User: How can a small helical binder cover a site where greasy side chains lie among charged ones? The target is peptidase inhibitor I78 from Altererythrobacter lutimaris, possibly just one domain of it.

Target: MRSALLLAPATLISACATPPPPANITMDEMDTDRKFLCAADGVQSYVGQNADRETGMEILKASGARILRWGAPNSAWTMDYREDRVNVRYDRAMTITDITCG

Starting binder: QQHYSPEEQRRRLLMLFIRAMELFEEIRSIYHELASPEIQKEANAARRRELERRLEELHQQLDEANAEFDRVADQ

The two are predicted to dock like this:
């Protein structure tokens, strides 16, 4: 009997809850003709969650922003204000520490 | 001074966003390694220092990508 042992896929067990499908970023969402206005009060529940691509896309969509800026620990934000930008800061544990618009 | 057509601007913005996300994922991977107890051993001090130096470089590149995104978005 020929061995047909399939290579077991490497399964990494994530401790995170199963998130909804991530928001897709397309050319249409980068459209400069559409008005985007960031609102951060509806996304504060993400503070304390894991900082990853999927959570970032959820914050971007739910905030109404066009752009998301990841902020490293201890980095300074520029003083420029952008109404269409959501800022998501993380710490060295890759935990979201604050979410702001600007 | 650069002025992009609306389609070229959208394309450049998408590429810069993808670059920022790629830099973020690299940073995330390094912080994951730095959190392991193995990296804290004295035998790994050189590796640990190299990872911290690379984090500094990646954070600078992320800041630059974010700044370039803002410049293109204002065109």
């Amino acid at each position: 009997m020929r061995s047909a042992l399939l290579l077991a896929p490497a399964t990494l067990i994530s401790a995170c809850a199963t998130p909804p499908p991530p928001a897709n970023i397309t050319m249409d969402e980068m459209d400069t003709d559409r008005k985007f206005l960031c609102a951060a009060d509806g996304v504060q529940s993400y503070v304390g969650q894991n900082a990853d691509r999927e959570t970032g896309m959820e914050i971007l969509k739910a905030s109404g922003a066009r752009i998301l800026r990841w902020g490293a620990p201890n980095s300074a934000w520029t003083m420029d204000y952008r109404e269409d930008r959501v800022n998501v800061r993380y710490d060295r544990a890759m935990t979201i520490t604050d979410i702001t618009c600007g | 001074q650069q002025h992009y057509s609306p389609e070229e601007q959208r394309r450049r913005l998408l590429m810069l966003f993808i670059r920022a996300m790629e830099l973020f994922e690299e940073i995330r991977s390094i912080y994951h390694e730095l959190a392991s107890p193995e990296i804290q051993k004295e035998a790994n001090a050189a590796r640990r220092r190299e990872l911290e130096r690379r984090l500094e470089e990646l954070h600078q590149q992320l800041d630059e990508a974010n700044a370039e995104f803002d410049r293109v978005a204002d065109q």

Advisor: It has to bury nonpolar surface while leaving nearby charges with water or a partner. In the starting model, the binder's first helix lies along the target's methionines and aromatic rings, and its second brings acids to the target's arginines. All structures and binding outcomes here are computed, not measured. Target residues are labelled as such; the rest belong to the binder.

User: What happens with F69M and D70F?

Advisor: They bring a predicted loss. On the second helix, F69 touches target M30 and I67, whereas methionine reaches only the isoleucine. F70 still rests against target R82 but cannot form the aspartate's salt bridges to target R82 and R85. Either change could be responsible.

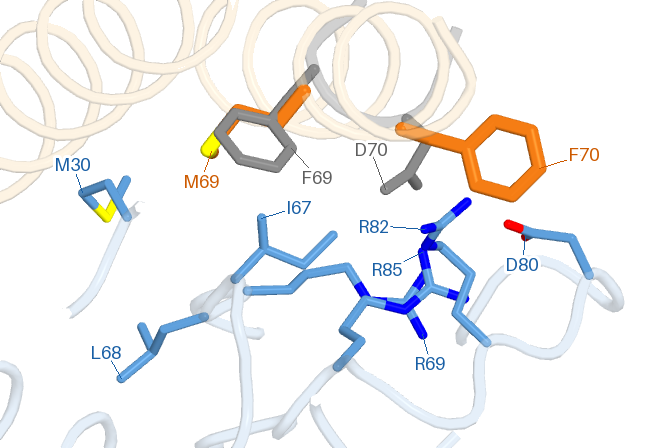
F69M and D70F near target M30, I67, R82 and R85, with old side chains gray, new ones orange and target residues blue. In every panel, a dashed line is a polar contact in that particular model; the discussion ignores those that don't recur across predictions.

User: And R28F with H59Q?

Advisor: The predicted loss is large. R28, on the first helix, hydrogen-bonds to the backbone of target A51, and H59, on the second, to target Y90. Phenylalanine cannot donate such a bond, but the variant has no reliable placement, so its contacts are unknown.

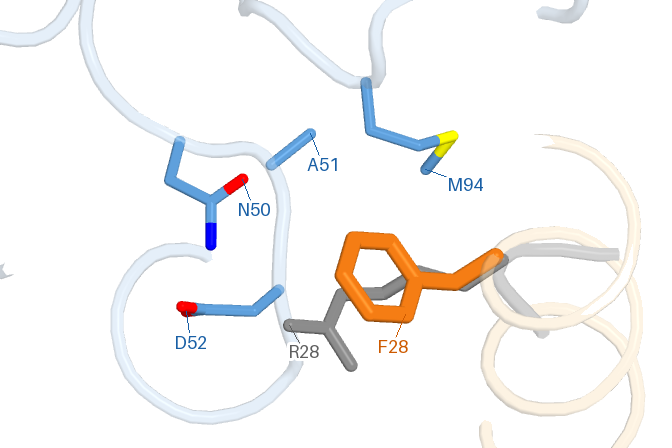
R28F overlaid on the earlier pose, beside target A51, D52 and M94.

User: What if H59Q comes with I27Y?

Advisor: Again there is a large predicted loss, with no dependable pose. I27 and H59 both meet target Y90, so disturbing that ring's surroundings may be costly.

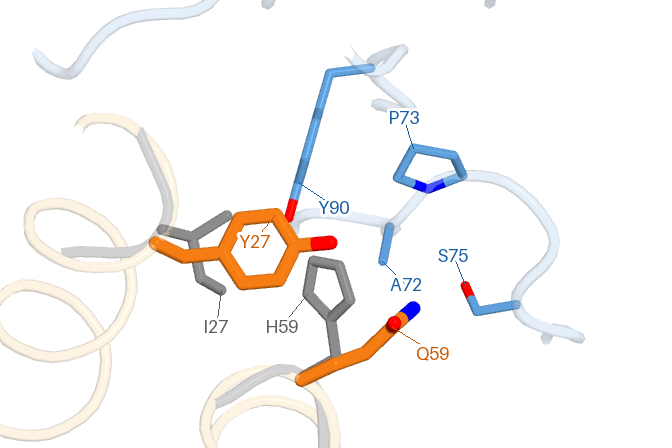
I27Y and H59Q overlaid on the earlier pose, near target A72 and Y90.

User: How do Q9K and R28V fare?

Advisor: They give a predicted loss. Lysine drops Q9's hydrogen bond to target T32. The short valine keeps target M94 but no longer reaches target A51 or D52. A new salt bridge from E25 to target R53 apparently does not compensate.

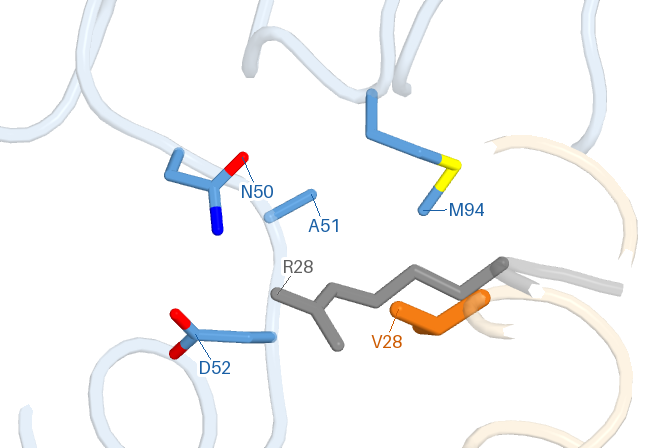
R28V beside target A51, D52 and M94.

User: What about I18V and F69Y?

Advisor: This step yields a large predicted gain, and both changes enter the working design. Position 18 makes no lasting contact before or after, and Y69 covers target M30 and I67 as phenylalanine does, while adding a hydroxyl. R11 picks up target M27, and Q9 and D70 lose some packing. These small shifts do not explain the size of the gain.

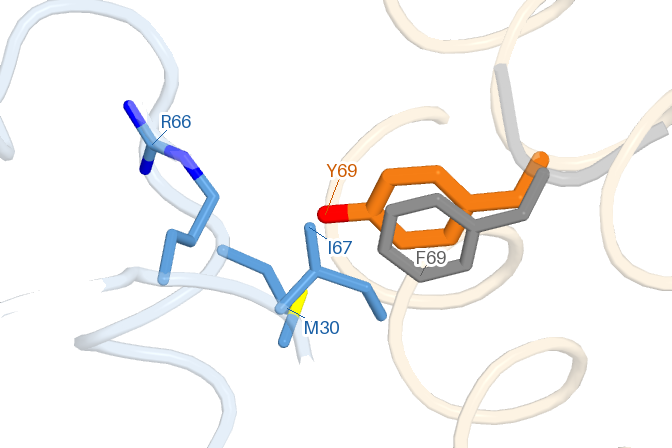
F69Y beside target M30, R66 and I67.

User: From there, F17Y and F24N?

Advisor: A large predicted loss follows, and the binder shifts position. F17 lies against target I25, M57, L60 and I67, and F24 against a patch including target W70, Y90 and M94. Afterwards Y17 only grazes target I67 and R85, and N24 target W70 and Y90. Added polarity probably suits these greasy patches poorly.

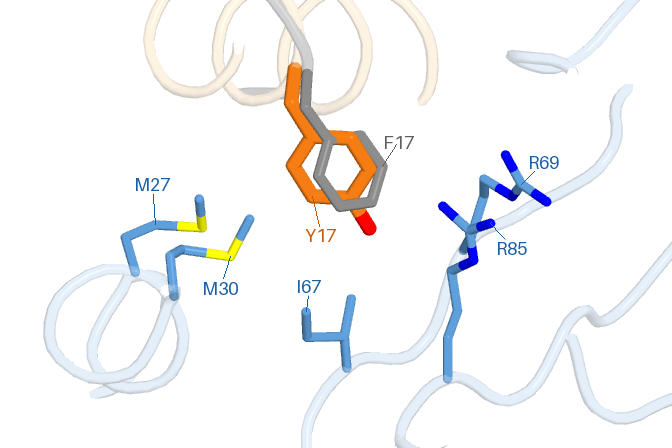
F17Y near target M30, I67 and R85, with the old binder overlaid on the new pose.

User: What do R28F and D70W do?

Advisor: They cause a large predicted loss and leave the pose uncertain. D70 sits uncomfortably near target D80, yet pairs with target R82 and R85. The new rings can reproduce neither those salt bridges nor R28's hydrogen bond, which may account for the result.

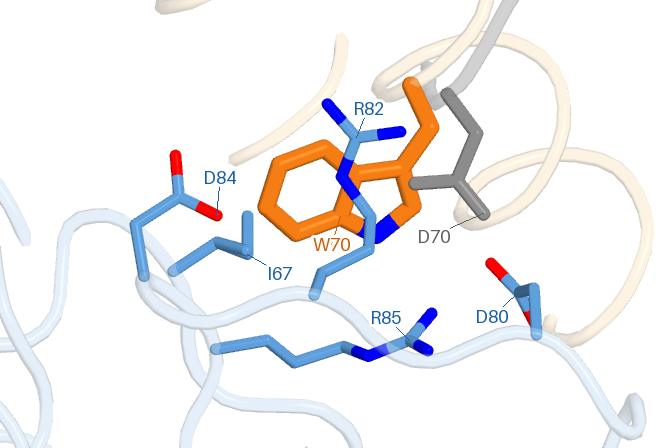
D70W among target D80, R82 and R85.

User: And H59Y with N66Y?

Advisor: That is a predicted gain, and the working design takes both. Y59 stays against target A72 but lacks histidine's bond to target Y90. Where N66 touches only target R69, Y66 spreads along the strand at target I67, L68 and R69 and hydrogen-bonds to the backbone of target L68 and W70. That broader fit is a plausible cause, though neither change is tested alone.

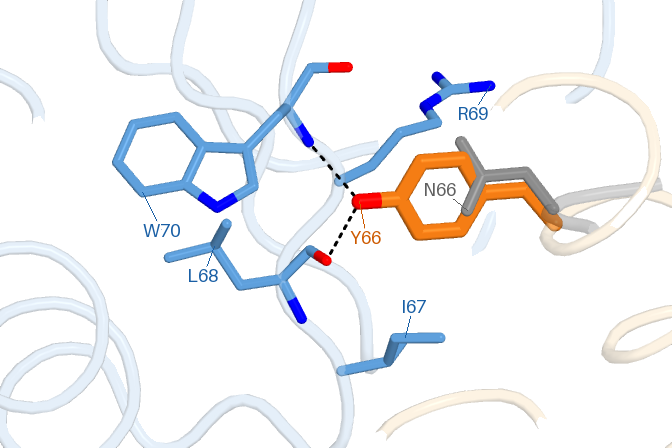
N66Y beside target I67, L68, R69 and W70.

User: How about Y59L and A65V?

Advisor: The prediction is essentially unchanged, so the working design stays. Leucine also meets target A72, suggesting that a ring is optional there, and position 65 has no steady contact either way. Elsewhere some contacts form and others lapse, including E52's salt bridge to target R92.

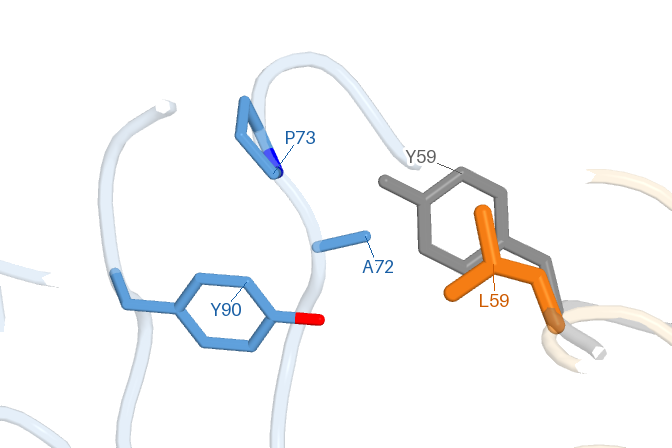
Y59L near target A72, P73 and Y90.

User: What comes of Y31R and Y66Q?

Advisor: A large predicted loss, with no trustworthy placement. Y31 lies on target Y90, R92 and M94, so an arginine there might be repelled by the target's own. Glutamine, meanwhile, lacks the flat ring that Y66 lays along the target strand.

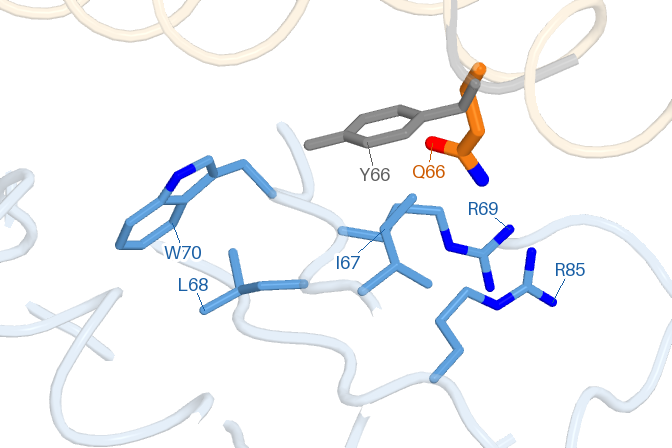
Y66Q overlaid on the earlier pose, beside target I67, L68, R69 and W70.

User: And F17L with Y66F?

Advisor: This pair also produces a large predicted loss, and the pose is unresolved. Leucine offers less surface than F17 to target I25, L60, I67 and L68, while F66 lacks the hydroxyl for bonding to the target backbone. Staying hydrophobic seems insufficient at one or both positions.

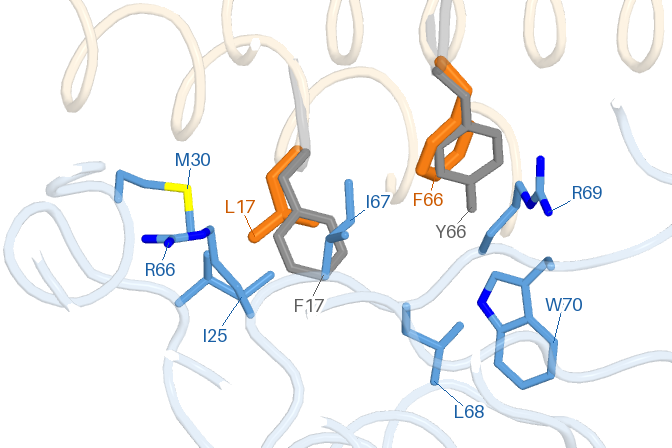
F17L and Y66F overlaid on the earlier pose, near target I25, I67, L68 and W70.

User: What about E25Q and Y69E?

Advisor: The step ends in a large predicted loss. E25 hydrogen-bonds to the backbone of target R53, a residue glutamine merely brushes. E69 keeps target I67 but loses target M30, as methionine does at this position, hinting that it takes a ring to span both.

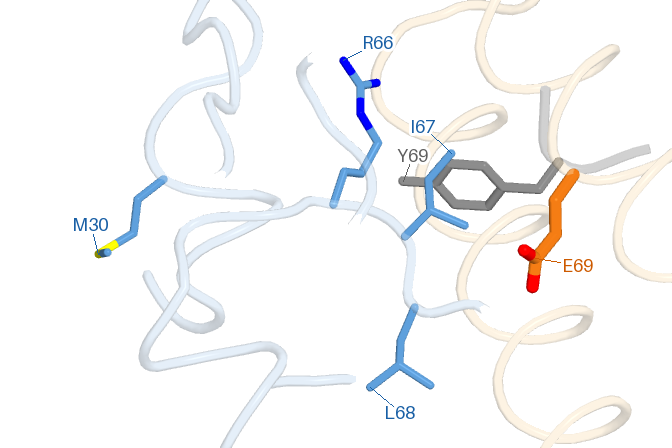
Y69E beside target M30 and I67.

User: How do L55S and D74G turn out?

Advisor: As a large predicted loss, without a settled pose. L55 only skims target R92, but D74 forms a salt bridge with target R82. Glycine removes that charge, and both replacements could weaken the second helix.

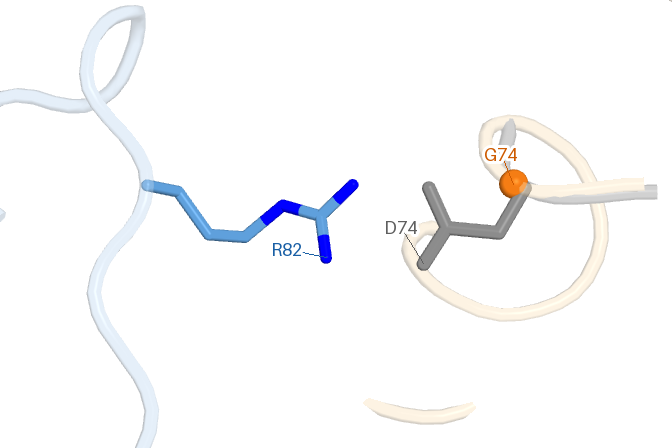
D74G overlaid on the earlier pose, beside target R82.

User: And Q9F with L55V?

Advisor: The predicted loss is large. Phenylalanine gives up the hydrogen bond to target T32 and finds no steady partner, and valine loses the faint touch on target R92. I27 also leaves target Y90. These modest differences only partly explain the outcome.

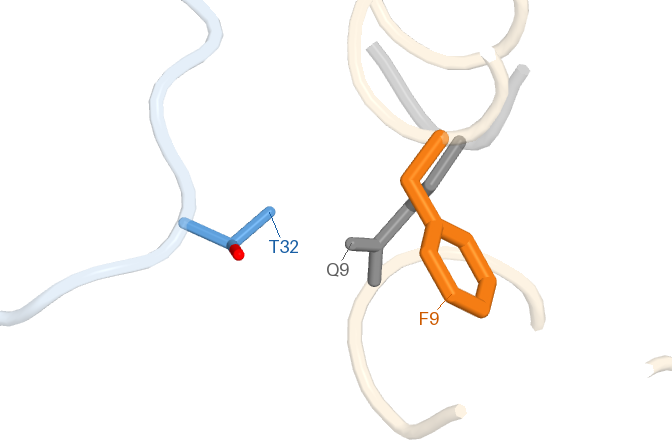
Q9F beside target T32.

User: What happens with R28N and D70Y?

Advisor: They lead to a large predicted loss, and the binder cannot be placed reliably. Asparagine may be too short to match R28's reach across target D52 and M94, and tyrosine has no charge for target R82 and R85.

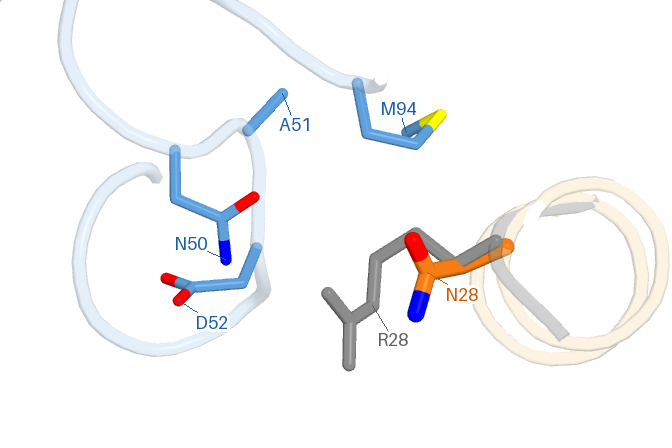
R28N overlaid on the earlier pose, near target D52 and M94.

User: How about E7I and Y31E?

Advisor: Another large predicted loss, with the pose in doubt. E7 hardly reaches target M27, whereas Y31 is well seated. Glutamate could in principle pair with target R92, but probably cannot replace a ring against target Y90 and M94.

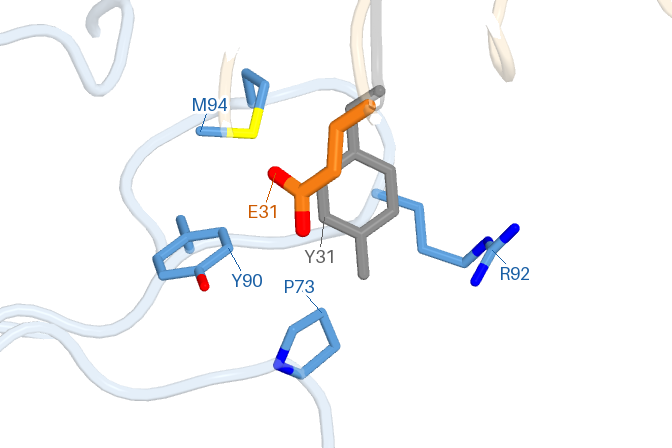
Y31E overlaid on the earlier pose, beside target Y90, R92 and M94.

User: And E25P with L34Y?

Advisor: A large loss is predicted, and no clear arrangement emerges. Proline removes the side chain that bonds to target R53 and may kink the first helix. L34 sits at the fringe of target R92, and what tyrosine does there is unknown.

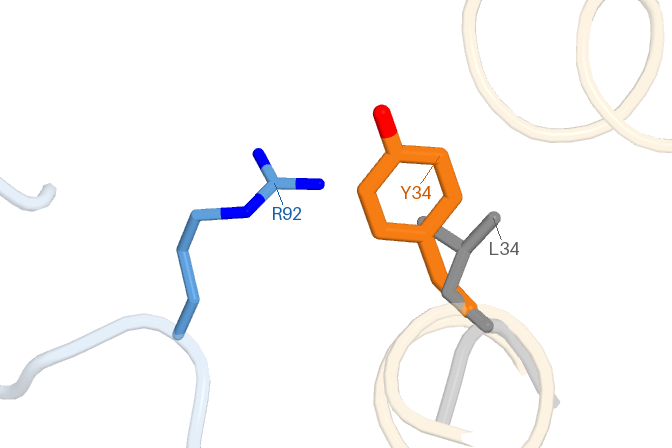
L34Y overlaid on the earlier pose, beside target R92.

User: What do R10Q and E25S do?

Advisor: They bring a large predicted loss, with no convincing pose. R10 stretches across target M27, M30 and D31, and E25 reaches the backbone of target R53. Both replacements are shorter and uncharged, and may fall short of those partners.

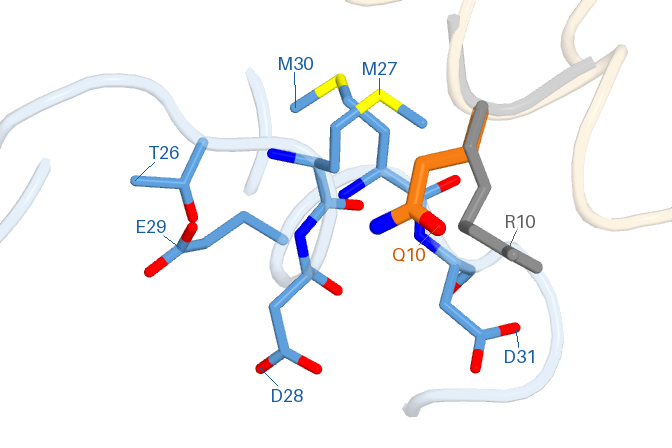
R10Q overlaid on the earlier pose, near target M27, M30 and D31.

User: Which design is best overall?

Advisor: The one carrying I18V, H59Y, N66Y and F69Y, a large predicted gain over the start, with a confidently modelled interface.

Final binder: QQHYSPEEQRRRLLMLFVRAMELFEEIRSIYHELASPEIQKEANAARRRELERRLEELYQQLDEAYAEYDRVADQ

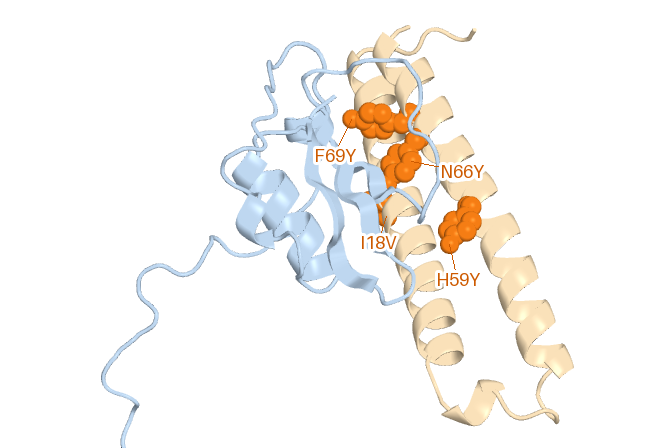
The final complex, with the target pale blue, the binder pale orange and the changed side chains as orange spheres.

User: So what does this target want from a binder?

Advisor: The predictions favor a nonpolar, largely aromatic face. On the first helix, F17 covers target I25, L60, I67 and L68, while F24 and Y31 share target Y90 and M94. On the second, Y66 offers both ring and hydroxyl to the target strand, and Y69 spans target M30 and I67. Position 59 appears to accept tyrosine or leucine.

Around that face, they favor long arginines at 10 and 28, hydrogen bonds from Q9 and E25, and acids at 70 and 74 facing the target's arginines. They disfavor shrinking the central rings or trading them for charges, replacing the polar rim with aromatics, and putting proline or glycine in the helices. Because every step pairs two changes, each single-position preference remains an inference.